Mutating a minibinder against a probable DNA metabolism protein from Moraxella

Target: MKNDLDLLTIDDNITLTHDSDFDGWLTAVFVCYEQKCTDRATLVCRHEYIPKFFDTVVDVTTDPAKAERVLTKLTQTLGKDGIRQLMWAYLSELDYIPNVLFGVVKYAPVNPTKNILKDHAHPDVMALHQTVKSVGRERHHMKAFVRFEHTTDEGVFCQNQPRF

Starting binder: NSSGEVDPEKLAEAVRELEEELEKIREEFERKGLSLKDFDNLREAHKLSFEAVEKVLDKYDLGSPARRKAFKILKRVAREYGLFNIPD

The two are predicted to dock like this:
Amino acid sequence: MKNDLDLLTIDDNITLTHDSDFDGWLTAVFVCYEQKCTDRATLVCRHEYIPKFFDTVVDVTTDPAKAERVLTKLTQTLGKDGIRQLMWAYLSELDYIPNVLFGVVKYAPVNPTKNILKDHAHPDVMALHQTVKSVGRERHHMKAFVRFEHTTDEGVFCQNQPRF
Amino acid sequence: NSSGEVDPEKLAEAVRELEEELEKIREEFERKGLSLKDFDNLREAHKLSFEAVEKVLDKYDLGSPARRKAFKILKRVAREYGLFNIPD
């Protein structure tokens, strides 16, 4: 943790807002480790952030070099297939998905033997798997709320469009 | 717009334009024989899809807080259009 903010941030959550793409999330992960706030950090895409009173917010601009360093380390730990799962889950409509993925990242070094993605007892690993399976119920609930809020008999234009 | 609701006509145009951009990305990958089973190709498609979402989101300036809802919808459209068929 860096100097000037240690006392102000020790007991409080730190919200890191990041750019929307995967590199934005990777950069935010890097900053959490650089600032030694991994246990207090909440990650949120800038578009999805809802301001709160007294929230400590750090806005993170994507740095490709930092993103690549995190990606390289995660690939060594989780394999390319593990990274594919993270990338696919990152497209989830769930605004808390950056924190689910961050939980998986934080768990990886705790178990240096391979393939923590098989540890379904860990809540974030479980949530990742549910997301990766395209859990239709969760995705359909969010889709139905947003897509069909205008009506199922008239405003289903997204469903009338060719999908193939 | 009022109460943070998404302007339906702007959103419909944004979705159409996003689908056009995503279709261009999909066609280019198919033309070049770039399978999304390959990690580098998946990463590039993923990046290009988010760039398309950002481009459309900025072009149609939906205003906060409607921007938050619009982003979720546009991200879902991108996922359903091309990226959610990630190879196991």

All structures here are computed rather than measured, and each change in binding reflects how a structure prediction model scores that mutant's interface.

1. The starting binder, our first baseline, receives K37->Y, E54->L, R76->V and I86->Y. K37 makes a backbone hydrogen bond to target R84, E54 hydrogen-bonds to target S20 and H47, R76 salt-bridges target E93, and I86 grazes target W88. The set is predicted to be harmless, and the baseline stands. Y37 keeps the backbone bond and L54 still leans on target H47, while V76 meets target M142 and Y86 covers target W88 and V132. New packing may offset the lost polar bonds.

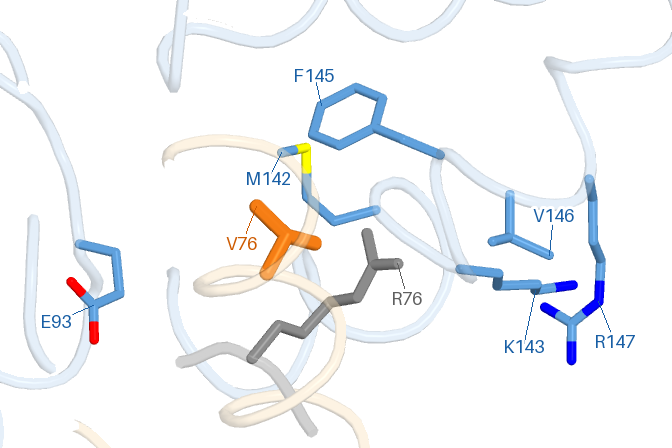
R76->V near target E93 and M142, with the old side chain gray, the new one orange and target residues blue. The close-ups each come from a single predicted structure, whose polar contacts are dashed; only those that persist from model to model count as bonds in the text.

2. F39->L, F71->E and R79->D come next. F39, on helix 2, sits against target L71, I83 and M87; on helix 3, F71 lies over target S20, C45, H47 and E48, and R79 touches target L91. Predicted affinity falls sharply, and the model cannot place the binder reliably. Removing two aromatic rings while adding carboxylates near target E48 and E93 is a plausible cause.

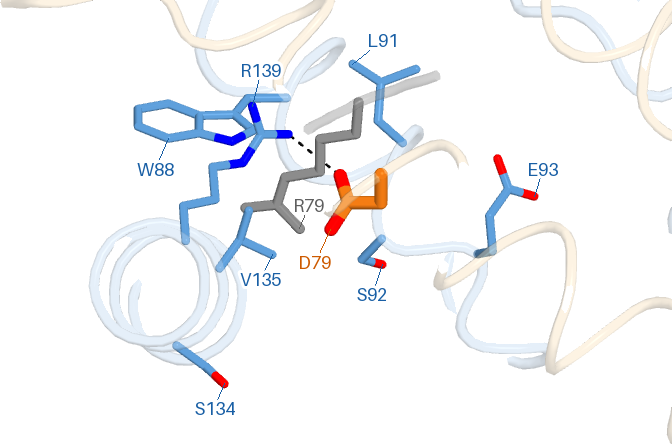
R79->D with target L91, S92, E93 and R139.

3. This mutant combines A12->V, R43->H, E54->L and I86->F. R43, on helix 2, salt-bridges target D23 and E68 and packs against target L71 and M87. A12 has no regular partner, while E54 and I86 meet target S20/H47 and W88, respectively. The combination is computed to be very unfavorable. H43 hydrogen-bonds to target D23, but both salt bridges are gone. Since mutant 1 tolerates L54 and an aromatic at 86, I suspect the short, mostly neutral histidine.

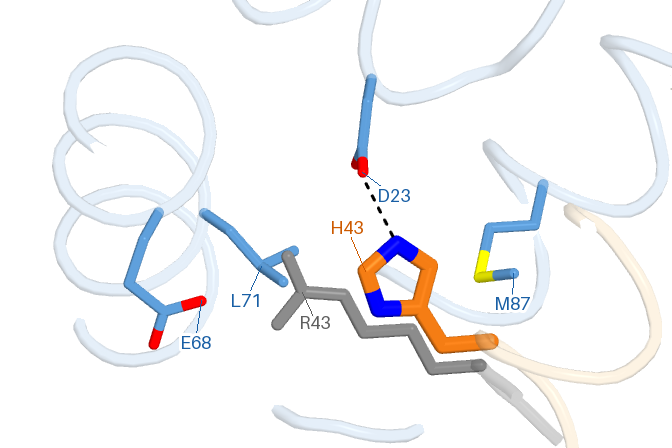
R43->H among target D23, E68, L71 and M87.

4. R68->Y and R79->E replace helix 3 arginines, the first resting on target E48 and I50, the second on target L91. Predicted binding is much weaker. Y68 stays on target E48 and hydrogen-bonds to target D95, and E79 still touches target L91, so the contacts explain little. Stripping positive charge opposite an acidic surface may be the cost.

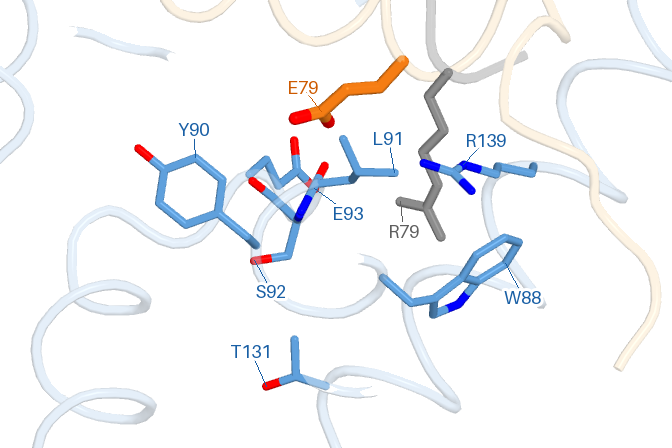
R79->E beside target L91, E93 and R139.

5. Here the mutations are L42->K, R43->A, F50->Y and R67->Q. L42 contacts target R84, R43 bridges target D23 and E68, F50 spans target S20, D21, Y90 and L91, and R67 hydrogen-bonds to target H47. The mutant is far inferior by the score, with no dependable binding mode. Alanine cannot make the salt bridges, and K42 would bring positive charge toward target R84; either could contribute.

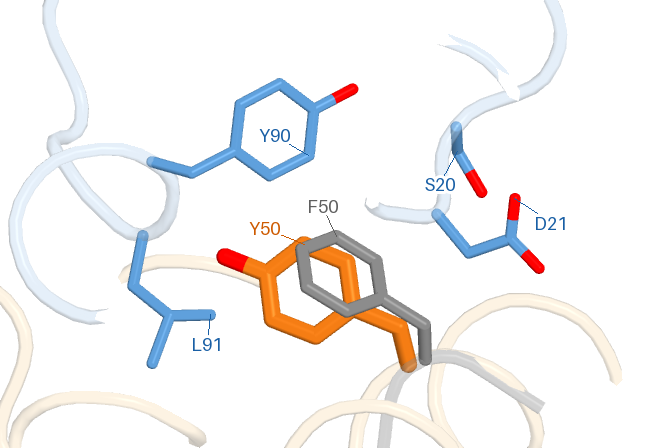
F50->Y, overlaid on the baseline pose, with target S20, D21, Y90 and L91.

6. V15->A, R43->K and F84->M alter the helix 1 contact with target F157, the bridges to target D23 and E68, and the helix 3 contact with target W88. Predicted affinity drops steeply, and the binder's placement becomes uncertain. Lysine keeps the charge but lacks arginine's broad, forked head, which may be needed to engage both carboxylates. The other mutations could share the blame.

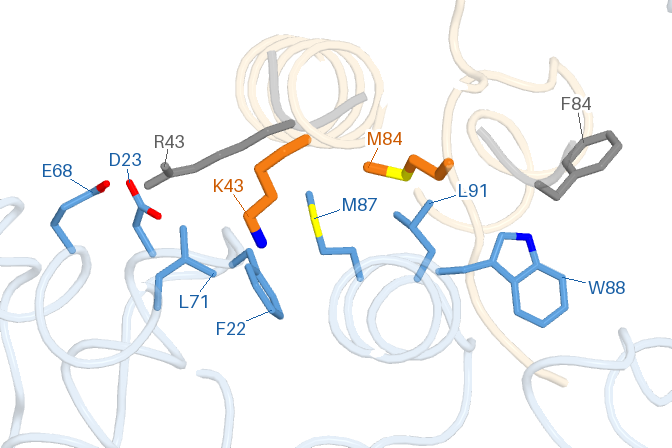
R43->K and F84->M, overlaid on the baseline pose, with target D23, E68, M87 and W88.

7. F39->L returns, with R67->Y and L83->Q. F39 covers target L71, I83 and M87, R67 bonds to target H47, and L83 rests on target L91. The trio is predicted to be harmful. Y67 preserves the bond, but L39 reaches only target I83, and Q83 leaves target L91 to skim target W88 and E138. Thinner hydrophobic packing is the likely reason.

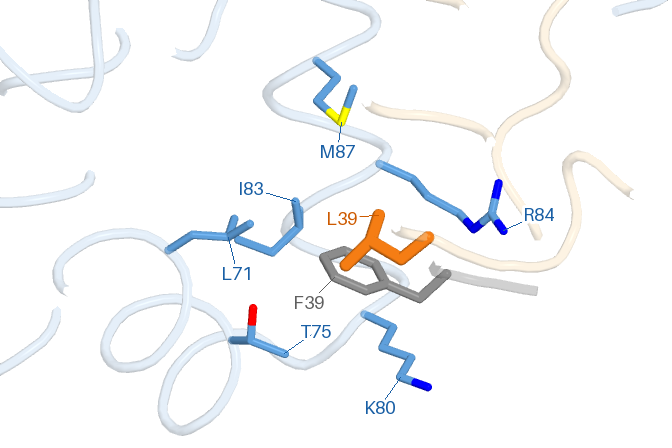
F39->L facing target L71, I83 and M87.

8. A12->S, L42->G, F50->M and F71->E go in together. A12 is free of the target, L42 touches target R84, and the phenylalanines flank target S20, with F50 also on target L91 and F71 on target H47 and E48. Predicted binding weakens greatly. The binder moves, none of the new residues holds a consistent contact, and E54 loses its hydrogen bonds. Glycine may destabilize helix 2, and target E48 probably repels E71.

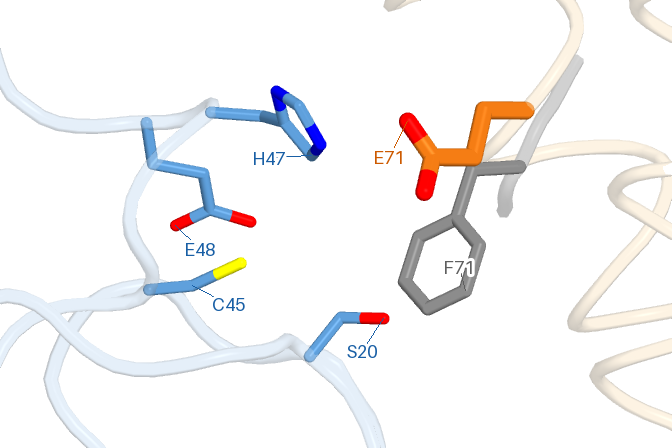
F71->E with target S20, C45, H47 and E48.

9. E54->R and F84->L change the helix 2 partner of target S20 and H47 and the ring on target W88. The pair is computed to be unfavorable. R54 finds no lasting partner, L84 moves to target E138 and R139, and binder L57, R68 and F71 lose packing along the target's C45 to I50 stretch. That edge seems to loosen, though neither mutation is tested alone.

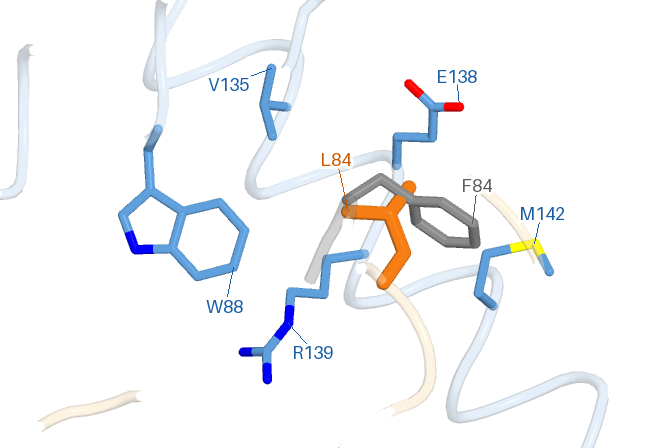
F84->L near target W88, E138 and R139, with the old binder overlaid on the new pose.

10. R76->M, R79->W and L83->F all lie on helix 3, where R76 pairs with target E93 and the other two touch target L91. By the score, the result is markedly inferior. M76 meets target M142, W79 meets target R139, F83 has no stable contact, and binder F71 slips off target C45 and E48. Mutant 1 tolerates losing R76, so the bulky rings, or the further loss of charge, look more responsible.

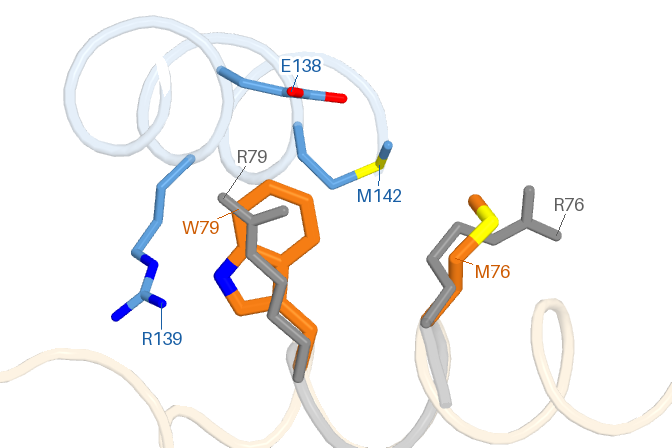
R79->W and R76->M near target E138, R139 and M142, with the old binder overlaid on the new pose.

11. H46->D is paired with F84->L. H46, on helix 2, packs against target F22, M87 and L91 and hydrogen-bonds to the M87 backbone; F84 contacts target W88. Predicted affinity rises, and this becomes the baseline. D46 bonds to the backbone of target F22, despite sitting close to the like-charged target D21, and L84 only brushes target L91. The binder resettles, bringing F39 onto target F22 and L42 onto target L91. The smaller residue at 46 may permit that fit, although its effect is not isolated.

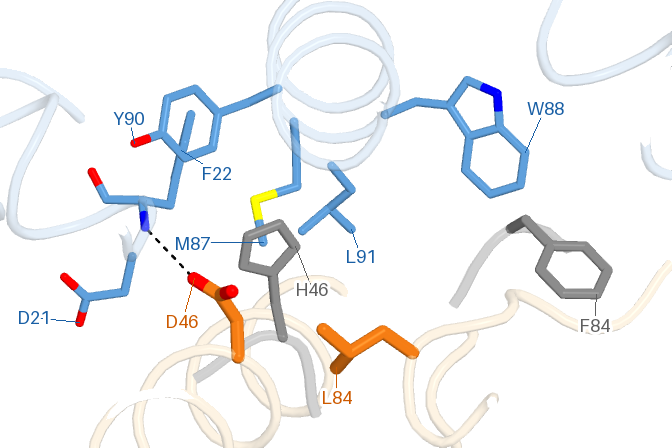
H46->D and F84->L with target D21, F22, M87, W88 and L91.

12. The new baseline receives F50->A, R67->E and E80->K. F50 now lies on target D19, S20 and D21, R67 hardly reaches target H47, and E80 has no partner. These mutations are predicted to be helpful and are carried forward. A50 touches target D21, E67 stays clear, K80 packs on target M142, and binder R76 regains its bridge to target E93. A large ring may be unnecessary on this polar loop, and lysine may suit the acidic surroundings of helix 3.

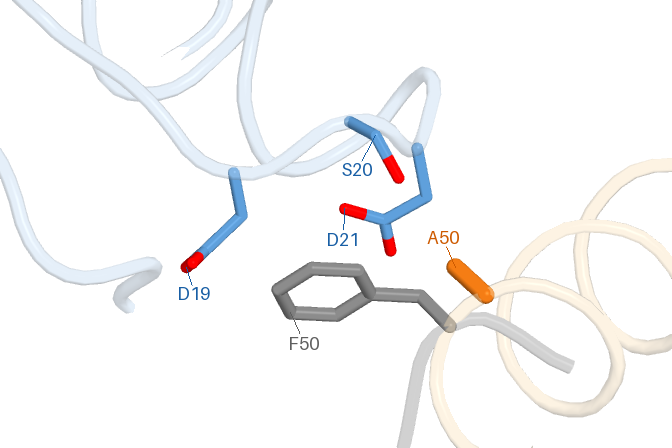
F50->A against target D19, S20 and D21.

13. Next are D38->N, L42->F, A45->Y and G82->I. Of the old residues, only L42 has a steady contact, with target M87. Predicted binding is stronger, making this the baseline. F42 spreads over target F22, M87 and L91, and I82 also packs on target L91, while N38 and Y45 remain unengaged. Fuller coverage of this hydrophobic patch probably explains the gain, and replacing glycine may also steady helix 3.

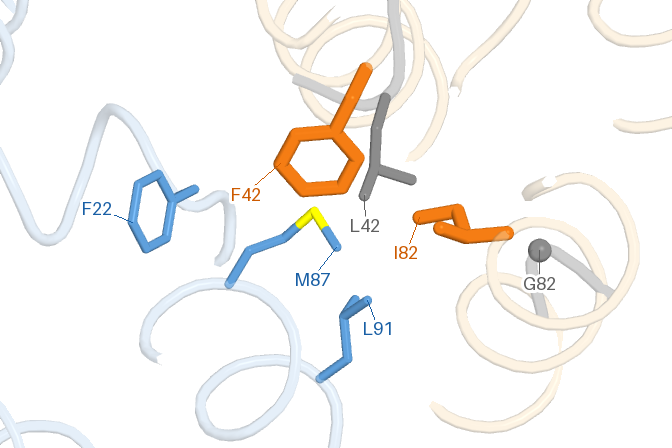
L42->F and G82->I around target F22, M87 and L91.

14. The mutations are K37->M, R43->M, A50->E and L57->N. K37 grazes target R84, R43 bridges target D23 and E68, A50 touches target D21, and L57 touches target H47. The mutant is computed to be strongly unfavorable. M43 packs on target F22 and M87 but cannot form salt bridges, E50 bonds to target S20 while crowding the acidic target D21, and N57 scarcely meets target H47. Binder F42 and F71 also lose packing. The missing arginine is again my main suspect.

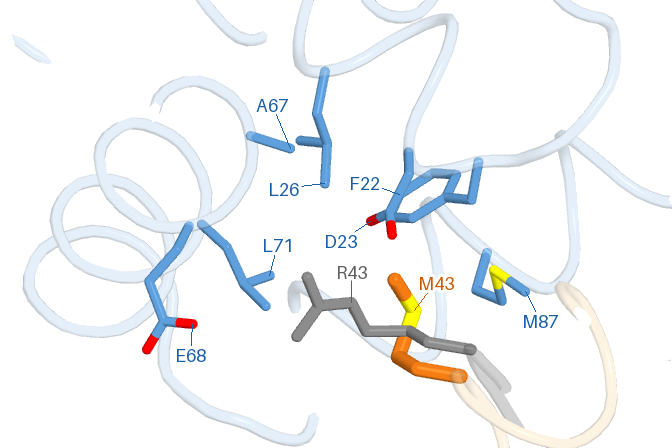
R43->M with target F22, D23, E68 and M87.

15. V77->L and Y81->W enlarge helix 3 residues that have no regular target contact. Predicted affinity is essentially unchanged, so the baseline stays. W81 reaches target P162 and L77 remains free, while binder F42 loses target F22 and binder L83 loses target W88. Gains and losses appear to cancel.

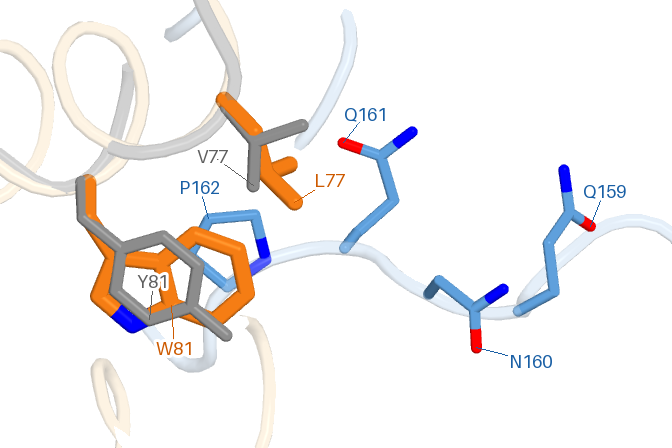
Y81->W and V77->L with target Q159, N160, Q161 and P162.

The best design overall is mutant 13, which accumulates the mutations of mutants 11, 12 and 13. Its interface is confidently modelled, and its predicted binding is far stronger than the starting binder's.

Final binder: NSSGEVDPEKLAEAVRELEEELEKIREEFERKGLSLKNFDNFREYDKLSAEAVEKVLDKYDLGSPAERKAFKILKRVARKYILLNIPD

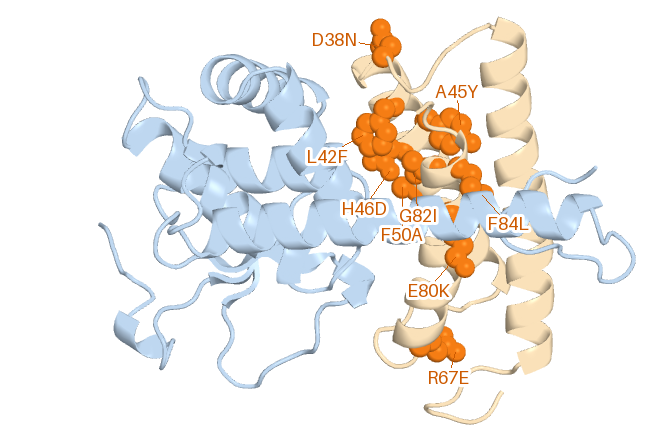
The final complex, with the target pale blue, the binder pale orange and side chains that differ from the start as orange spheres.

The predictions favor hydrophobic coverage of target F22, L71, I83, M87 and L91, supplied by binder F39, F42 and I82. Binder L83 and L84 extend it to target W88 and M142. Binder F71 supplies a ring over the target's C45 to E48 stretch, beside the hydrogen bond from binder E54 to target H47.

They also favor arginine at binder 43, between target D23 and E68, and at 79, where it ends up on target L91 and salt-bridged to target E138. Every mutant replacing either is far inferior by the score, though always with other mutations present. Compact residues fit at binder 46 and 50, near target D21, and binder D88 pairs with target R139 and K143.

On these predictions, avoid shrinking binder F39, putting glycine or lysine at 42, placing acids at 71 or 79, or replacing L83 with glutamine or phenylalanine. Because the mutations come in groups, the overall pattern is firmer than the case for any single one.